# Fitting a nanobody to an arsenate reductase family protein

The target was an arsenate reductase family protein, or possibly one domain of it. The site lay on a largely helical surface of mixed charged and hydrophobic side chains, with a loop from earlier in the chain alongside.

Target sequence: MYDFYEYPKCSTCRKAKATLDNLDIDYKAIDIKLNPPTAEQFEKWFEEVPVKKFFNTSGLVYREMGLKDKLADLNEHEAAELLASNGMLVKRPLMVKDNKIVLIGFKEEAYQALAQ

The binder was a 125-residue nanobody that began as: QVQLVETGGGLVQAGGSLRLSCAASGRTFSRYKIAWFRQAPGTEREFVALIWSVGIAMYADSVKGRFVISRDNDKNMAYLQMNSLKSEDTAIYYCGAVKKVPQGLDLKEEDVDYWGQGTQVTVSS

Co-folded model of the target and the binder:
Amino acid sequence: MYDFYEYPKCSTCRKAKATLDNLDIDYKAIDIKLNPPTAEQFEKWFEEVPVKKFFNTSGLVYREMGLKDKLADLNEHEAAELLASNGMLVKRPLMVKDNKIVLIGFKEEAYQALAQ
Amino acid sequence: QVQLVETGGGLVQAGGSLRLSCAASGRTFSRYKIAWFRQAPGTEREFVALIWSVGIAMYADSVKGRFVISRDNDKNMAYLQMNSLKSEDTAIYYCGAVKKVPQGLDLKEEDVDYWGQGTQVTVSS
């Protein structure tokens, strides 16, 4: 069973959710604004996925904080704390299984492949 | 250990501005996030603003757009520029050093590792 981190008002997340439903894939929807992943979860995921992949670089919060110019100065511990502190900084949707990142963002082909 | 001293408090007319300073002693200032809290009479200390070691700023909704937090790691200083002050901003303002920020930026008094003594800000109407 997958954990599906979404922002419910995001059209991309709605599209991804509809794709999961059409594929009959079991998931638990988690509102990323209300319940972002913990810093400990991000630190675990950083072992396999580059830190910057988790940031919603097109988001208003990312731009308001000026993160483009500061991201390289963050160590992984600080980056994990920052992402956990504000779920609107986190790229969505996220597909997680057994506390491992399966997919970041939505690509229909990647979601269709989950049914294999 | 970190010692913190706030300065810059005082009396100001509504609509006016004040700049608070937080001077830190100790060699590890750059390792801490710096927070400002405030406490009005009969209330708990409430979060105002946080600045990360690398200069990333976060604000309480009640002050967003009016207050600006900054820091100078070379001088071991943090600052809170308070603009467009309202009577509701009247409080004792505290700076604090924070090692670890909680999930969801629900920063509480107990999350602060070291406190300053506070400085009074009074906004008259």

Residues are numbered sequentially along each chain, not by an antibody scheme. All structures and binding effects here were computed, and none were measured. Each mutant was made from the best design so far, called the parent.

## The CDR3 and CDR2 loops

The first mutant changed Pro102 to Ser and Gly104 to Thr in CDR3, and it scored below the starting design. These mutations freed the backbone at one position and restricted it at another, but neither design had a reliable placement on the target, so no contacts could explain the difference.

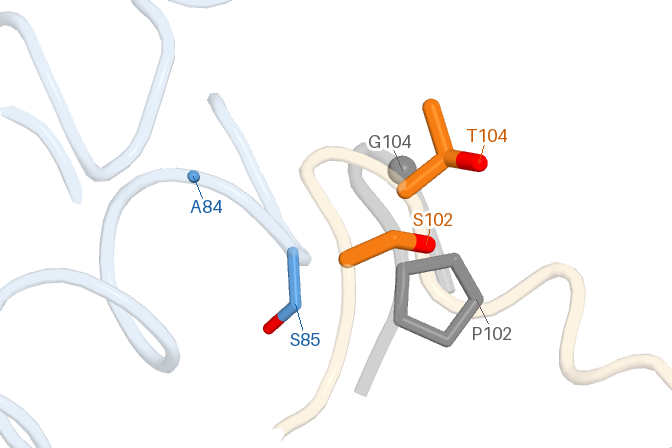
Pro102 to Ser and Gly104 to Thr with target Ala84 and Ser85; in the close-ups, old side chains are gray, new ones orange and target residues blue. In every panel, a dashed line is a polar contact in that particular model; the description keeps to bonds found in a majority of the models.

Gln103 to Val, also in CDR3, was predicted to weaken binding. A flexible amide gave way to a short, branched hydrocarbon, but the binder's position remained uncertain, as did the cause.

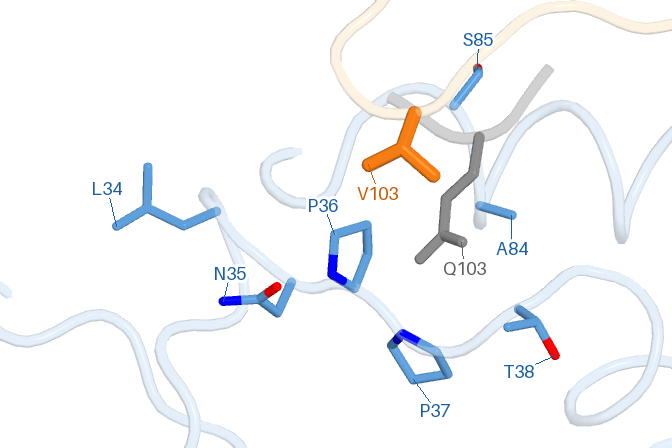
Gln103 to Val, with target Leu34 through Thr38, Ala84 and Ser85.

In CDR2, Val54 to Ala scored below the parent. Trimming the side chain removed hydrophobic surface, although there was still no dependable complex in which to judge that loss.

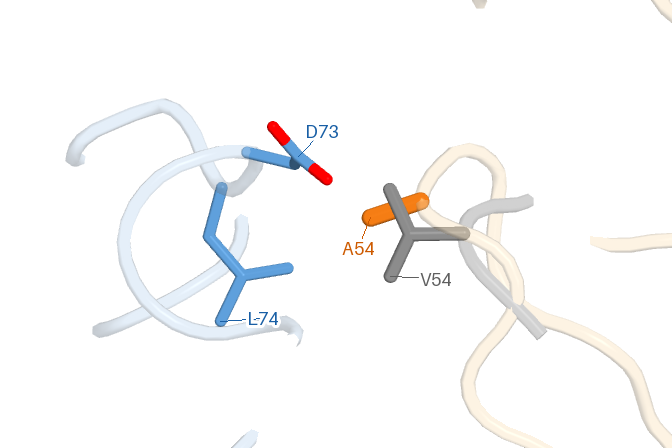
Val54 to Ala, with target Asp73 and Leu74.

Met58 to Gln, further along CDR2, scored far above the starting design and became the parent. The binder now took up a well-defined position, with Gln58 lying against target Met65 and hydrogen bonding to target Ser85. Glutamine has roughly the reach of methionine but ends in an amide, which plausibly suited a spot between a hydrophobic side chain and a hydroxyl.

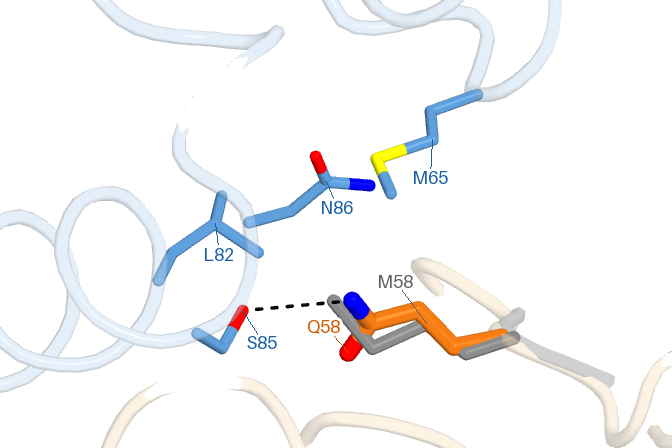
Met58 to Gln, with target Met65, Leu82, Ser85 and Asn86.

## The helical face from Lys70 to Ser85

Changing Trp52 to Lys together with Gly55 to Glu was predicted to weaken binding greatly. In the parent's CDR2, Trp52 lay across target Glu78, Glu81 and Leu82, while the Gly55 backbone hydrogen bonded to target Lys70. The mutant could not be placed reliably. Both new charges looked complementary to their neighbors, but perhaps could not replace a broad ring and a flexible backbone.

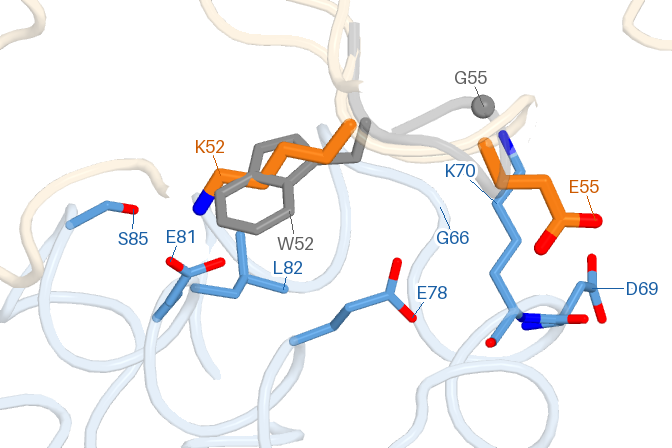
Trp52 to Lys and Gly55 to Glu laid onto the parent's pose, with target Lys70, Glu78, Glu81 and Leu82.

Val54 to Arg, paired with Val101 to Asn in CDR3, scored far below the parent. Val54 had rested against target Asp73 and Leu74, whereas Val101 only grazed target Glu81 and Ser85. With both made polar, the defined binding mode disappeared. Lost packing at position 54 was a reasonable suspect, though either mutation could have been responsible.

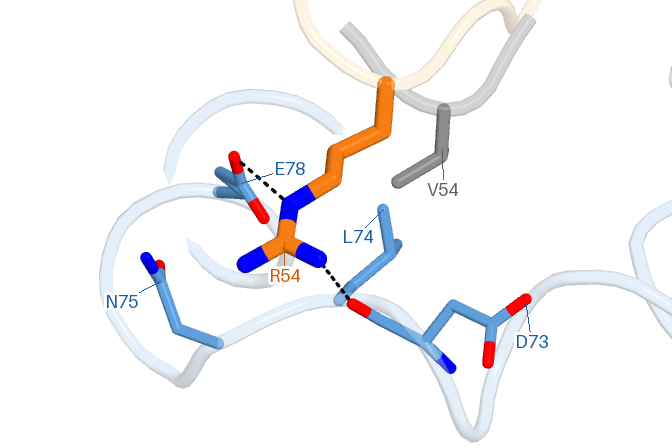
Val54 to Arg, with target Asp73, Leu74, Asn75 and Glu78.

Gly104 to Arg was predicted to weaken binding. The glycine had made a main-chain hydrogen bond with the backbone of target Ala84; arginine lost it and merely brushed target Ser85. Binder Gln103 gained packing against Ala84, but binder Ile56 and Leu105 lost theirs against target Leu82 and Ser85, respectively. The long side chain apparently unsettled the interface without finding a partner.

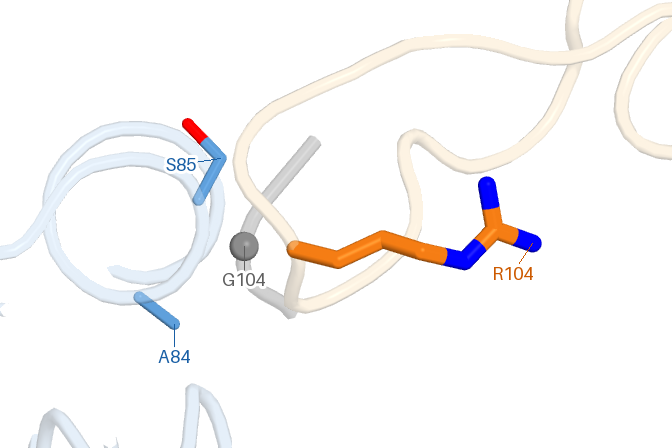
Gly104 to Arg, with target Ala84 and Ser85.

The mutant combining Lys33 to Leu in CDR1 with Val54 to Arg scored far below the parent. Leucine could not keep binder Lys33's salt bridge to target Glu81, the valine against target Asp73 and Leu74 was gone, and no clear docking position remained. Arg54 had now appeared in two large losses, but never alone.

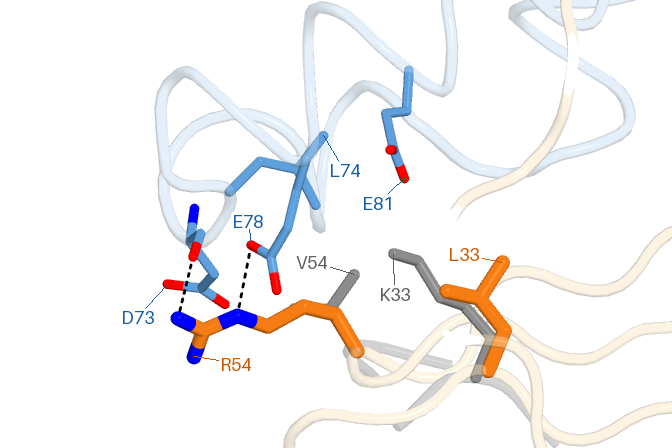
Lys33 to Leu and Val54 to Arg, with target Asp73, Leu74, Glu78 and Glu81.

Leu105 to Met in CDR3 scored below the parent. Both residues sat against target Ser85 and shared a backbone hydrogen bond with it, so the contacts did not explain the preference for leucine.

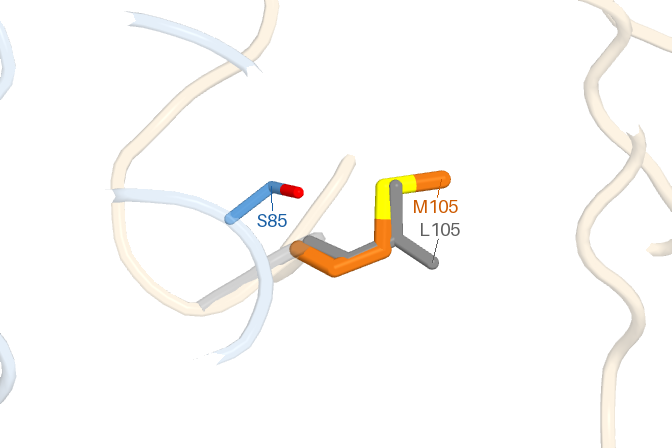
Leu105 to Met, with target Ser85.

Together, Trp52 to His and Ser53 to Glu were predicted to weaken binding sharply. Binder Ser53 had hydrogen bonded to target Glu78, and glutamate would bring a like charge to that spot. Histidine also offered less surface than tryptophan to target Glu78, Glu81 and Leu82. Repulsion, reduced packing or both may have explained why the binder no longer settled into one position.

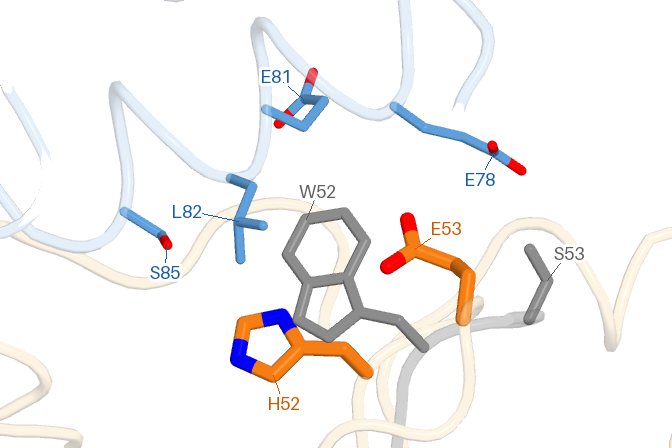
Trp52 to His and Ser53 to Glu, with target Glu78, Glu81, Leu82 and Ser85.

With Val54 to Tyr and Leu105 to Tyr, the next mutant scored far below the parent. Bulky rings replaced the aliphatic side chains that had met target Asp73 and Leu74 in one place and target Ser85 in another, and the placement became uncertain. Crowding at either position was plausible.

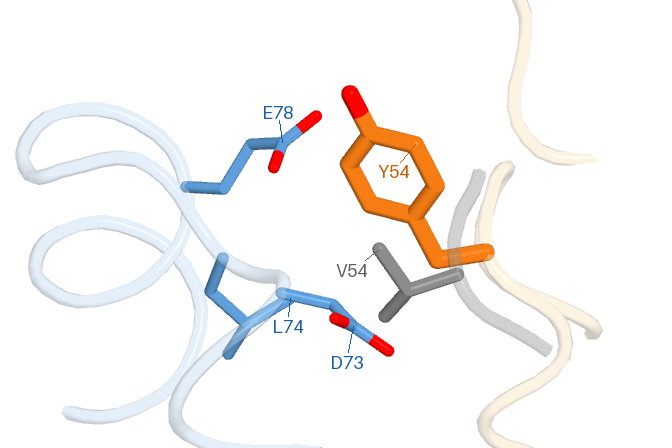
Val54 to Tyr, with target Asp73, Leu74 and Glu78.

## Around target Ser85 and Met65

Pro102 to Asn in CDR3 was predicted to weaken binding greatly. Proline had made only glancing contact with target Ser85, whereas the asparagine backbone bonded to that of target Ala39, outside the site. This suggested a displaced loop, with proline's ring having mattered more for shape than for contact.

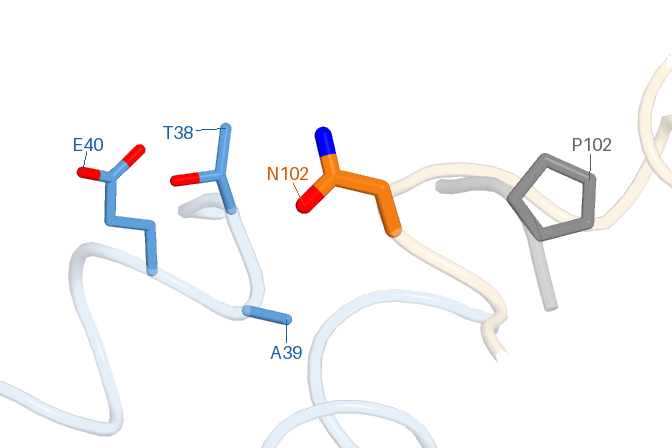
Pro102 to Asn, with target Thr38, Ala39 and Glu40.

Gly55 to Arg with Gln58 to Ile scored far below the parent. The hydrogen bonds from these positions to target Lys70 and Ser85 vanished, leaving Arg55 just reaching Lys70 and Ile58 skimming target Glu64 and Met65. Binder Trp52 also came away from target Glu78 and Glu81, and binder Val54 traded target Asp73 for Glu78. Much of CDR2 seemed to have slipped.

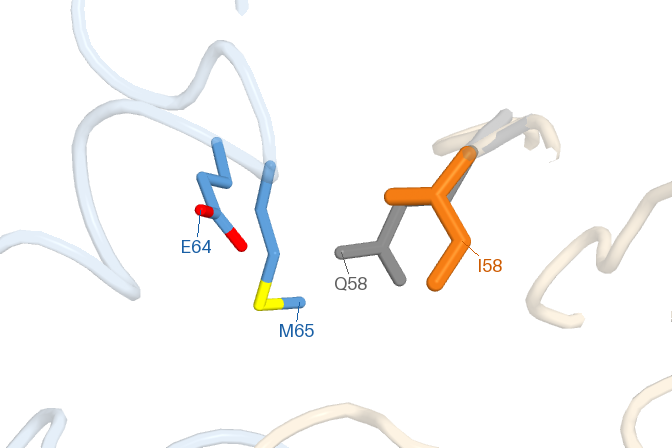
Gln58 to Ile, with the parent laid onto the mutant's pose beside target Glu64 and Met65.

Ser30 to Arg in CDR1, combined with returning Gln58 to Met, scored below the parent. Neither residue at position 30 touched the target consistently. Met58 kept the packing against target Met65 but lost the bond to target Ser85, while binder Gln103 gained contact with target Thr38. This fitted a useful role for the amide. Unlike the starting design, however, this Met58 mutant had a defined position, so that bond was probably not the whole reason for the earlier large gain.

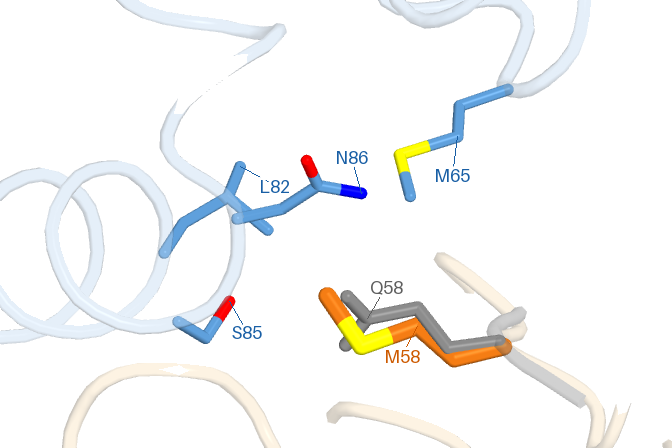
Gln58 to Met, with target Met65, Leu82, Ser85 and Asn86.

## The acidic patch and the neighboring target loop

Trp52 to Tyr, together with Lys99 to Ser in CDR3, was predicted to strengthen binding, and both mutations were carried forward. Tyr52 still lay against target Glu78 and Leu82 but gave up target Glu81, where binder Val101 now packed. Position 99 only grazed Glu81 before and after, and binder Ile56 lost its contact with target Met65. The smaller ring may have preserved the useful packing while letting CDR3 approach, although the two mutations were never separated.

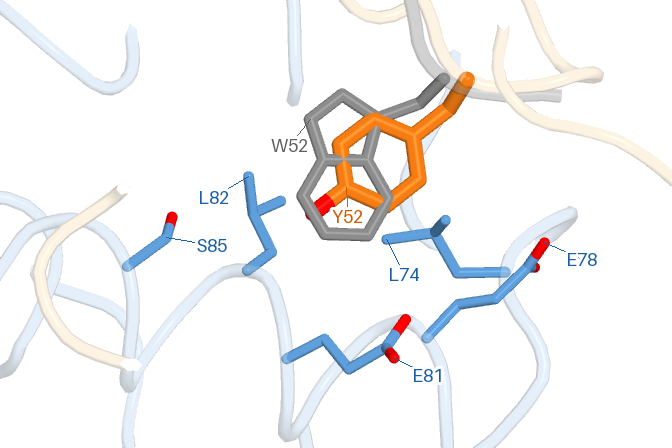
Trp52 to Tyr, with target Leu74, Glu78, Glu81, Leu82 and Ser85.

Gly104 to Asn and Leu107 to Met, both in CDR3, scored above this new parent and were kept. Asn104 retained the backbone bond with target Ala84, added a hydrogen bond to the backbone of target Leu34 and rested against target Pro36. Unlike arginine, the short amide seemed able to reach the target loop without giving up the helix. Position 107 made no lasting contact either way, so the contacts pointed to Asn104, though a contribution from Met107 could not be excluded.

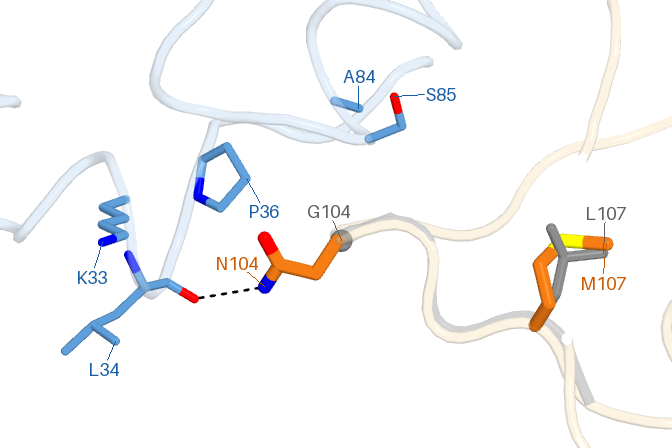
Gly104 to Asn and Leu107 to Met, with target Lys33, Leu34, Pro36, Ala84 and Ser85.

## The whole interface

The best design carried Trp52 to Tyr, Met58 to Gln, Lys99 to Ser, Gly104 to Asn and Leu107 to Met. It scored far above the start, and its interface was predicted with confidence.

Final sequence: QVQLVETGGGLVQAGGSLRLSCAASGRTFSRYKIAWFRQAPGTEREFVALIYSVGIAQYADSVKGRFVISRDNDKNMAYLQMNSLKSEDTAIYYCGAVSKVPQNLDMKEEDVDYWGQGTQVTVSS

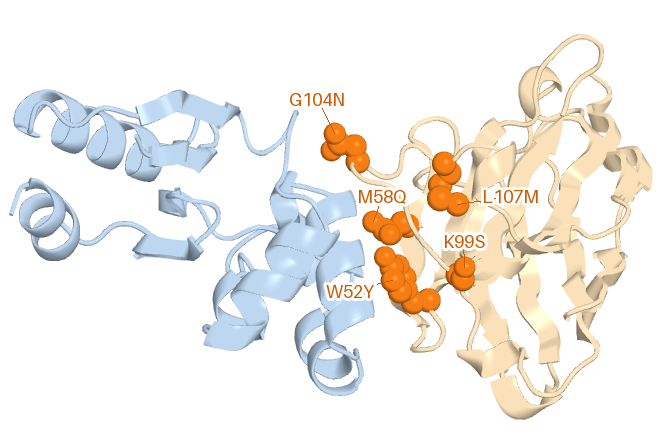
The final complex, with the target pale blue, the binder pale orange and side chains that differ from the start as orange spheres.

On the helical face, the predictions favored a CDR2 that combined packing with well-placed hydrogen bonds. It had an aromatic Tyr52 against target Glu78 and Leu82, a compact Val54 against target Asp73 and Leu74, and a hydrophobic Ile56 among target Leu67, Lys70, Leu74 and Leu82. Binder Gly55 offered its backbone to Lys70, and Gln58 spanned target Met65 and Ser85. Target Glu81 was met by the positive charge of binder Lys33 and by packing and a backbone bond from binder Val101.

In CDR3, the predictions favored keeping Pro102, with the amide residues Gln103 and Asn104 bonding to the backbone of target Pro36 and Leu34, and the main chain of Asn104 and Leu105 pairing with target Ala84 and Ser85. They disfavored arginine at binder position 104 and methionine at 105. On the less certain evidence of paired mutations, they also argued against charges at 52, 53 and 55, bulky residues at 54, and removing the lysine at 33.